The target is a MORN repeat variant from Avibacterium.

Target sequence: MKKWLIIPAVLSLSSCTYLTCLDNFDGAVLPQCQKQQQQQPQEITSIDQVPEENRRIPKFKIEGEKDGPYITKAGNGRTLKTILKNGYFDQYVDIYHPNGKLHSHTPVKMGVPEGWSTGYTEQGKLRTKALYEKGRIIRAQLYNEKGEMIKELK

Starting minibinder sequence: MSKKEEKILKEVIKLYKEASDLGFFPQPVLFYAKQIIKIIKKYKKKNSKSILDGLLGFFKFFKNSDDKEYNKELKKLIKEAEKLKKELDK

Backbone model:
Amino acid sequence: MKKWLIIPAVLSLSSCTYLTCLDNFDGAVLPQCQKQQQQQPQEITSIDQVPEENRRIPKFKIEGEKDGPYITKAGNGRTLKTILKNGYFDQYVDIYHPNGKLHSHTPVKMGVPEGWSTGYTEQGKLRTKALYEKGRIIRAQLYNEKGEMIKELK
Amino acid sequence: MSKKEEKILKEVIKLYKEASDLGFFPQPVLFYAKQIIKIIKKYKKKNSKSILDGLLGFFKFFKNSDDKEYNKELKKLIKEAEKLKKELDK
């Protein structure tokens, strides 16, 4: 089944479907558009509908760095903070927006996410929460500007 | 790019940013990054170089993992984005 990018889809599916099925726009952007028919809604309602390869996070290893506090540039102007143990992220991974506000906090054990991750807008507002079990997302939540949960996949 | 094409690129960039708000975990981000590269490659607008620079920063930071297929895919995207940047200079 071709539902492999479901977590962004929690935010809005209608714009994604419209974009990926436009004529003259390399119409193979999403597999569901190969038939060139307007299909049933692509919105998912359960985390079980997410393909396994899109739920699991690769383990990243940092070479040549000693154990302990580690700070680096994470790309796109973001900063990553963690505790390294044997080259793996340990205890947590914190990512910061370019403006210095927290982008996300993810509990990790030796490179494997475990527990609740929280994500924030550049204005410091809670936007997402994701529950990880053994590196695998098992629950995802989206919040609005008022701090109210507006969608959950479980 | 026409106004319609520019709107499409802006929407895909928005989806890329929304995907990245789920933390540092890259699979959905990678999908939208690929779409951005496909759009830029088709329309080859010079003002897309800063977008490619942002994607390259992400790709290069997350390229060393225990997932060999993921690593291979990022390596391909780095090469493609770098080549596209050079083409936009002409």

All structures and binding effects described here are computed predictions, not measurements.

The first candidate carries the binder change D21L, which is predicted to boost binding greatly. In helix 1, Asp21 forms salt bridges with target Arg78 and Arg127. Leu21 instead lies against target His103 and Arg127, and its backbone hydrogen-bonds to Thr128. As the pose shifts, binder Glu18 takes over the pairing with Arg127, and the backbone of binder Leu22 bonds to target Ser117. Despite the nearby arginines, this site appears to prefer a nonpolar side chain. The candidate becomes the reference, the design on which further changes are made and against which they are compared.

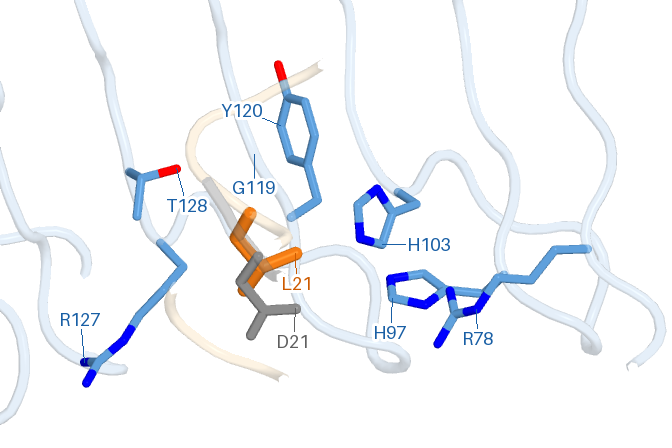
D21L, with the old side chain in gray, the new one in orange and target residues, including Arg78, His103, Arg127 and Thr128, in blue. These views use one predicted model apiece and draw its polar contacts as dashes; the text counts only contacts that most of the models share.

Combining I8Y in helix 1 with Y70M in helix 4 is expected to reduce affinity sharply. In the reference, binder Ile8 touches target Leu22 and Phe25, while binder Tyr70 rests on target Pro58 and Phe60. No reliable complex emerges for the candidate, so the effects of added bulk and a lost ring cannot be separated.

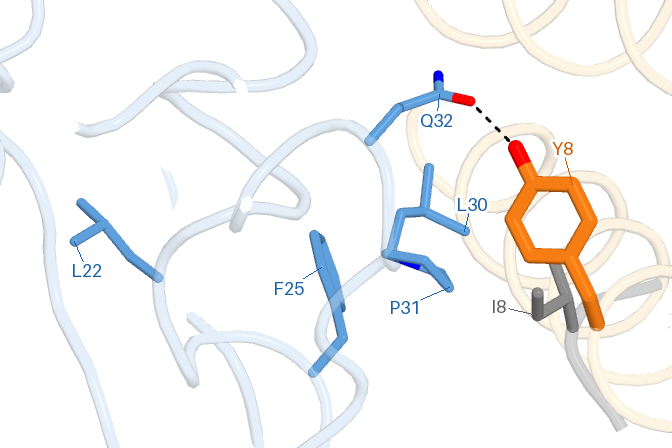
I8Y beside target Leu22, Phe25 and Leu30.

With L22I, the modelled interaction gets much weaker. Binder Leu22 contacts target Leu11 and Ile137 and makes backbone hydrogen bonds to Ser117 and Tyr132. Ile22 only grazes this surface and lacks both bonds. Branching next to the main chain may prevent the close approach they require.

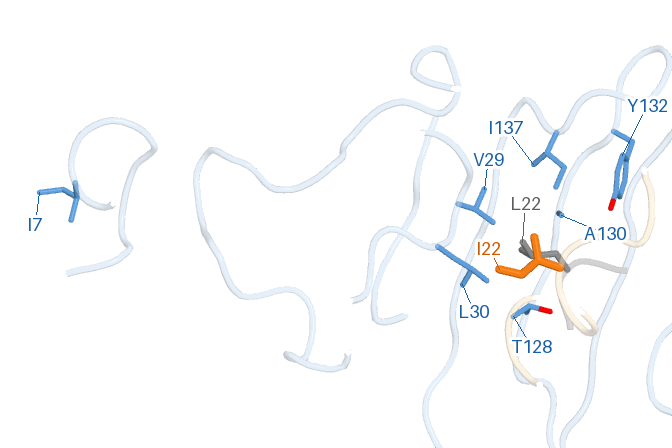
L22I near target Thr128, Ala130, Tyr132 and Ile137.

Together, F25Y, K42L and F58D are predicted to improve binding. The binder's loop residue Tyr25 keeps contact with target Ile137 and adds a hydrogen bond to the backbone of Asn54. In helix 2, position 42 moves from target Asp26 to Phe25. In helix 3, where Phe58 leans on target Arg78 and His103, Asp58 forms a salt bridge with Arg78 and a hydrogen bond with Asn76. This charge pairing plausibly contributes, although no change is isolated. All three enter the reference.

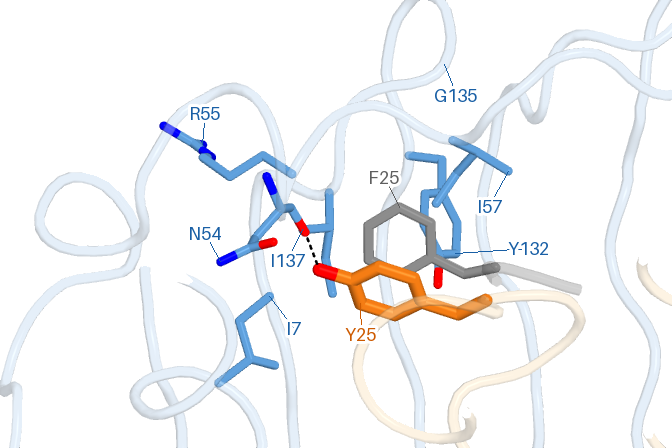
F25Y among target Ile7, Asn54, Ile57 and Ile137.

The candidate bearing Q27R, F61Y and F62Y has about the same expected affinity as the reference, which is retained. Binder Arg27 pairs with target Glu52 but also approaches the like charge of Arg55. In helix 3, Tyr61 preserves most of the phenylalanine's contacts and hydrogen-bonds to the target backbone at Ala74 and Arg78, while binder Tyr62 stays on target Phe60. Both sites seem to accommodate a hydroxyl.

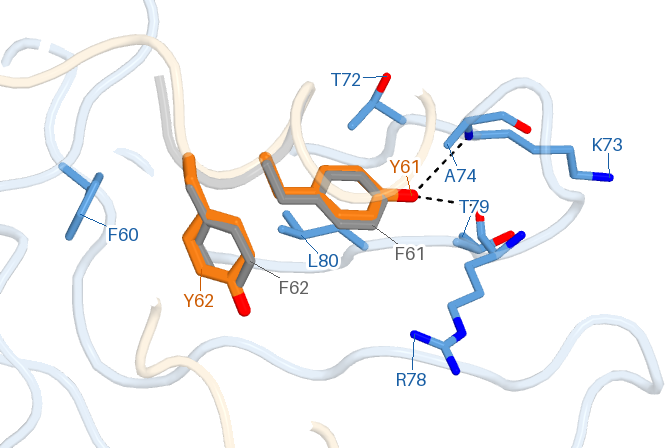
F61Y and F62Y with target Phe60, Thr72, Ala74, Arg78 and Leu80.

Pairing Y25H with F61L leaves predicted binding essentially unchanged, and neither is adopted. Binder His25 maintains the hydrogen bond to target Asn54. Binder Leu61 reaches only target Thr72 and Ala74, but its neighbor Phe62 gains contact with target Leu80 and Phe89, perhaps compensating for the smaller side chain.

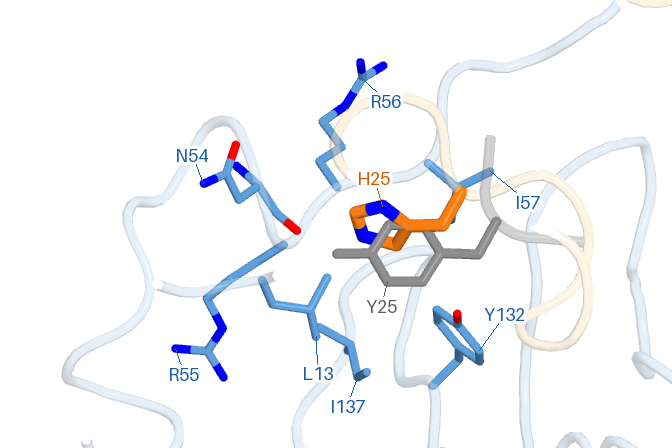
Y25H beside target Asn54, Arg55 and Ile57.

S20V and L21D are predicted to diminish binding severely. Binder Val20 cannot make the serine's hydrogen bond to target His103. Binder Asp21 bonds to target Asn76, giving up the leucine's place against His103, Gly119, Tyr120, Arg127 and Thr128. This agrees with the earlier preference for leucine, though the lost hydroxyl may also matter.

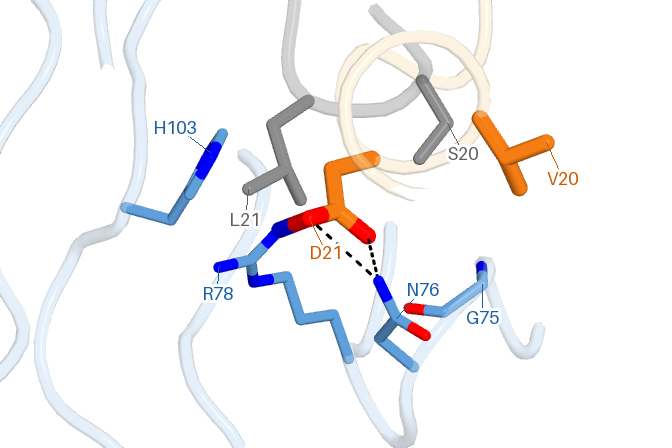
L21D and S20V near target Asn76, Arg78 and His103, with the old binder overlaid on the new pose.

Introducing L15N, F61E and Y70L is expected to hurt binding considerably. In the reference, binder Leu15 touches target Ser12, and binder Phe61 covers a target patch formed by Thr72, Ala74, Arg78, Thr79 and Leu80. Burying a carboxylate there could be costly, as could removing the binder's Tyr70 ring, but the candidate's placement is too uncertain to show either effect.

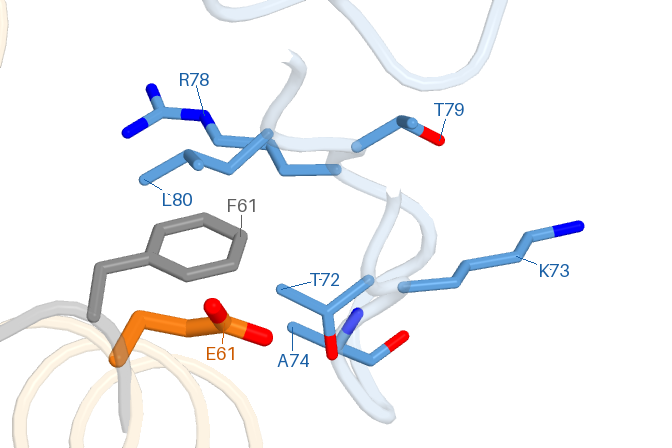
F61E overlaid on the earlier design's pose, near target Thr72, Ala74, Arg78 and Leu80.

The single change N64Q is predicted to impair binding strongly. In the loop after helix 3, Gln64 keeps the asparagine's backbone pairing with target Lys61 and adds hydrogen bonds to the target backbone at Ile62 and Glu63. Elsewhere, contacts are both gained and lost. They do not explain so large an effect.

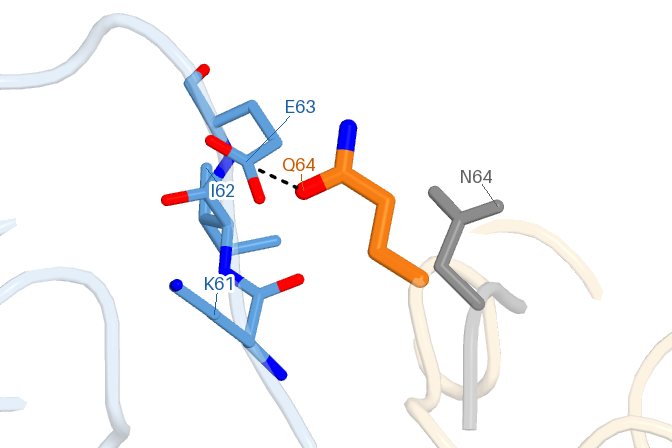
N64Q alongside target Lys61, Ile62 and Glu63.

The modelled interaction gets far weaker with K14R, L15V and Y70Q. Binder Lys14 has no steady partner, whereas Arg14 brings its positive charge close to target Arg127. Binder position 15 trades target Ser12 for Leu19, and binder Gln70 merely brushes target Pro58, leaving Phe60. Charge repulsion and lost aromatic packing are both possible causes.

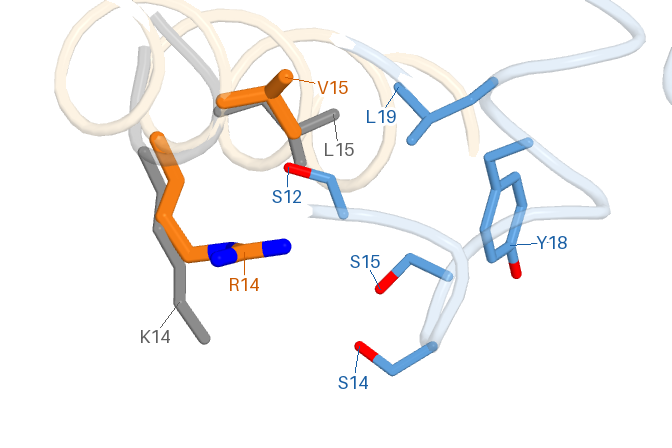
L15V and K14R near target Ser12, Ser15, Tyr18 and Leu19.

A candidate with D66N, D67V and Y70R is expected to reduce affinity greatly. In the reference, binder Asp66 hydrogen-bonds to the backbone of target Lys59, and binder Asp67 and Tyr70 both meet target Pro58. Removing two acids and adding an arginine may suit this basic stretch poorly, although there is no dependable pose to inspect.

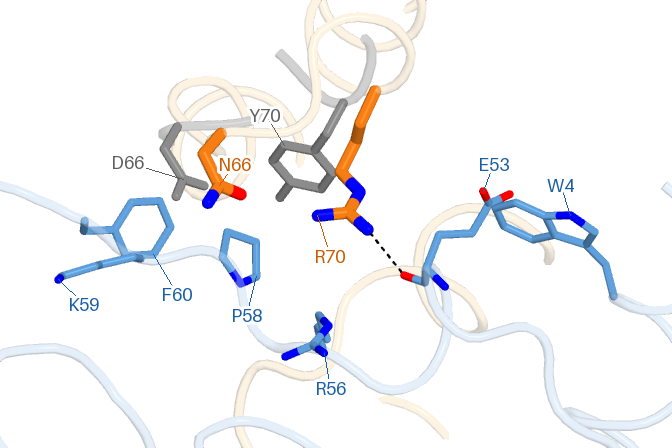
Y70R and D66N with target Arg56, Pro58, Lys59 and Phe60.

K38D together with G54L is expected to enhance affinity. In helix 2, Asp38 gives up the lysine's salt bridge to target Asp23 and finds no lasting partner. In helix 3, Leu54 keeps the glycine's backbone hydrogen bond to target Asn76 and adds packing against it. The pose adjusts so that binder Asp67 pairs with target Arg56, while binder Tyr25 leaves target Asn54. The extra packing may be responsible, but the changes are not tested separately. Both are carried into the reference.

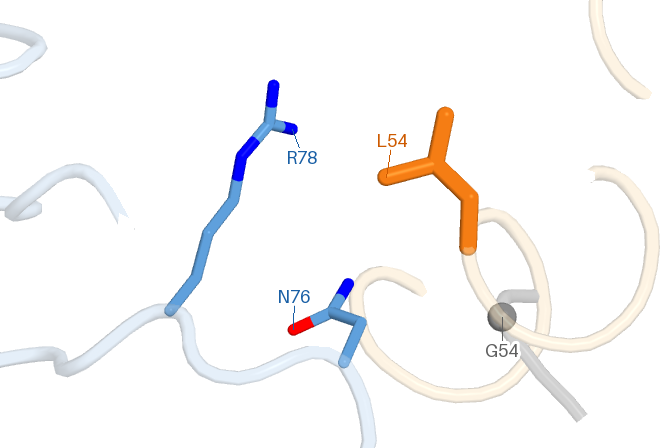
G54L beside target Asn76 and Arg78.

A19N, L22W and L77V are jointly predicted to impair binding severely. Binder positions 19 and 77 make little or no target contact before or after. The binder adopts a different pose, with Trp22 on target Thr72, Ala74, Leu80 and Ile95, the patch normally occupied by binder Phe61. The indole may be too large for the original site by target Ser117 and Tyr132.

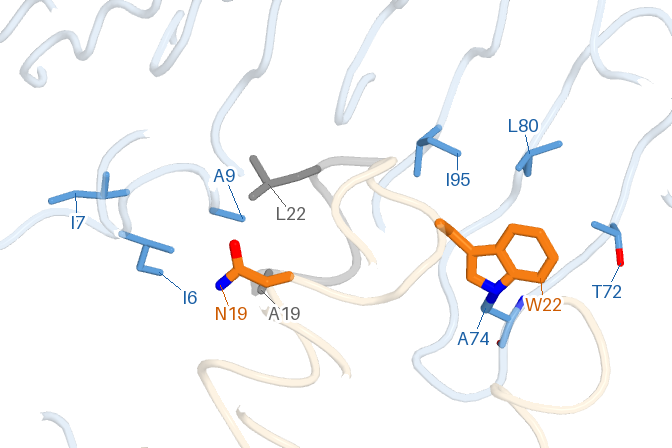
L22W and A19N near target Ile7, Thr72, Ala74, Leu80 and Ile95, with the old binder overlaid on the new pose.

L22A is expected neither to help nor to hurt appreciably, and the reference keeps leucine. Binder Ala22 loses side-chain contact with target Thr128 and Ile137 but retains the backbone hydrogen bonds to Ser117 and Tyr132. Taken with the isoleucine and tryptophan candidates, this suggests that backbone access matters more here than side-chain packing.

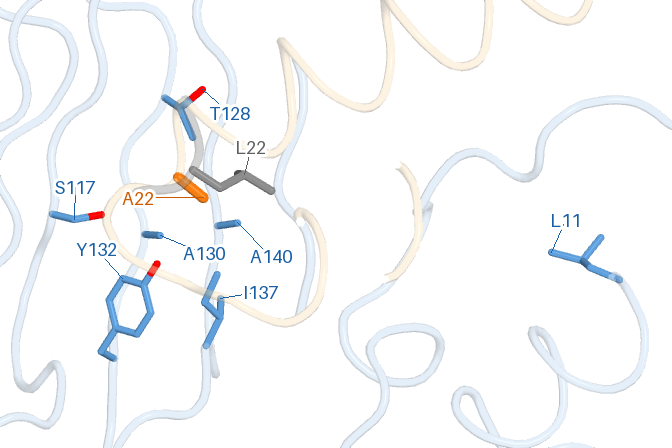
L22A among target Ser117, Thr128, Tyr132 and Ile137.

With Q35I and D66W, the modelled interaction gets weaker. Ile35 in helix 2 gains a contact with target Val10. Binder Trp66 lies on target Phe60 but forfeits the aspartate's hydrogen bonds to Lys59, and binder Ser65 and Asp67 lose their packing. The new nonpolar contacts apparently do not make up for the disturbed loop.

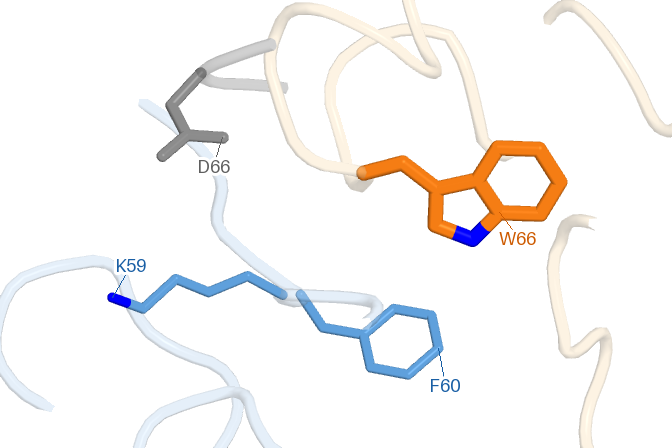
D66W by target Lys59 and Phe60, with the old binder overlaid on the new pose.

The combination of P28F, G57M and S65Y is predicted to diminish binding sharply. In the reference, binder Pro28 has no persistent contact, Gly57 skims target residues Ala74 to Asn76, and binder Ser65 touches target Phe60. Every replacement is larger, so crowding is plausible, but the candidate cannot be placed with confidence.

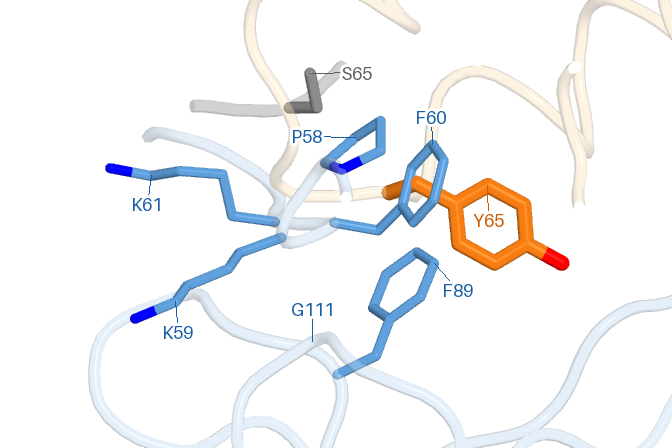
S65Y overlaid on the earlier design's pose, near target Lys59, Phe60, Lys61 and Phe89.

K7I, L54F and F61K are expected to reduce affinity by a wide margin. The binder docks differently, and none of the new residues holds a target contact. Position 7 has none to lose, but position 54 leaves target Asn76 and position 61 vacates the patch around target Leu80. As with glutamate, a charge at 61 is a likely but unisolated cause.

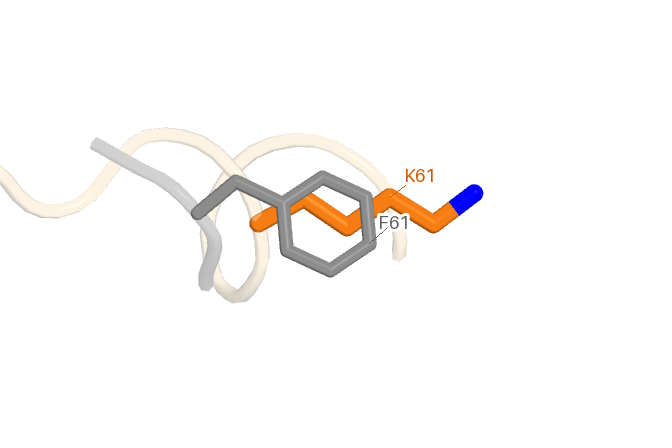
F61K, with the old binder overlaid on the new pose.

Making P28M, G57Y and E73V together is predicted to impair binding greatly. Neither binder Pro28 nor Glu73 steadily engages the target in the reference, and the candidate yields no trustworthy pose. Tyrosine at binder position 57 may collide with the target loop around Gly75, although both candidates that enlarge Gly57 also replace Pro28.

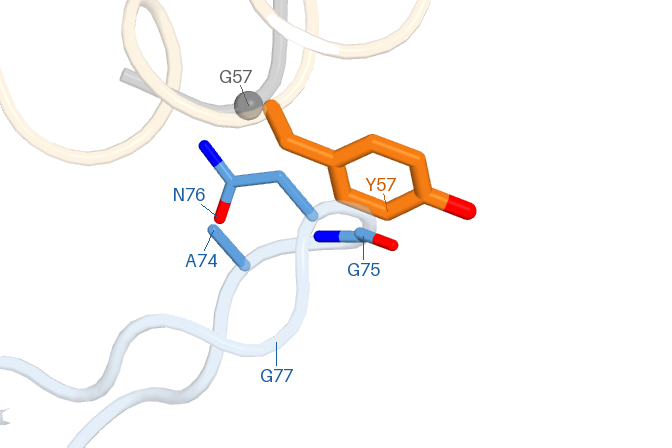
G57Y overlaid on the earlier design's pose, beside target Ala74, Gly75, Asn76 and Gly77.

The best design overall carries D21L, F25Y, K38D, K42L, G54L and F58D. Its interface is modelled with confidence, and it is predicted to bind far better than the starting design.

Final sequence: MSKKEEKILKEVIKLYKEASLLGFYPQPVLFYAKQIIDIIKLYKKKNSKSILDLLLGDFKFFKNSDDKEYNKELKKLIKEAEKLKKELDK

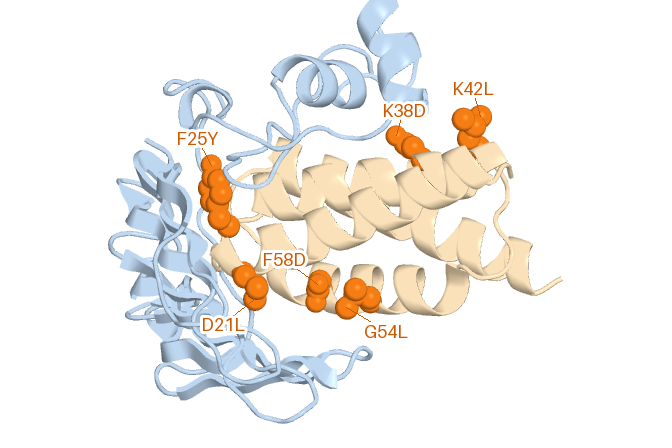
The final complex, with the target in pale blue, the binder in pale orange and side chains that differ from the start as orange spheres.

Against this target, the predictions favor a binder whose helix 1 places leucine at 21 against target His103, Tyr120 and Arg127, with binder Glu18 and Ser20 supplying the polar partners for Arg127 and His103. Position 22 appears to need a side chain, such as leucine or alanine, that lets its backbone reach target Ser117 and Tyr132. In the following binder loop, Phe24 fills a hydrophobic site around target Phe89 and Val93, and a ring at 25 lies near target Ile137.

In helix 3, the favored arrangement has an uncharged aromatic or hydrophobic residue at 61 on target Thr72 and Ala74, with binder Leu54 and Asp58 engaging target Asn76 and Arg78. Beyond it, binder Asn64 and Asp66 pair with the target backbone at Lys61 and Lys59, and binder Tyr70 covers target Pro58 and Phe60.

The clearest residues to avoid in the binder are aspartate at 21, isoleucine at 22 and glutamine at 64. On the less direct evidence of combined changes, the predictions also disfavor a charge at 61, tryptophan at 22 or 66, bulky residues at 28 and 57, and replacement of Tyr70.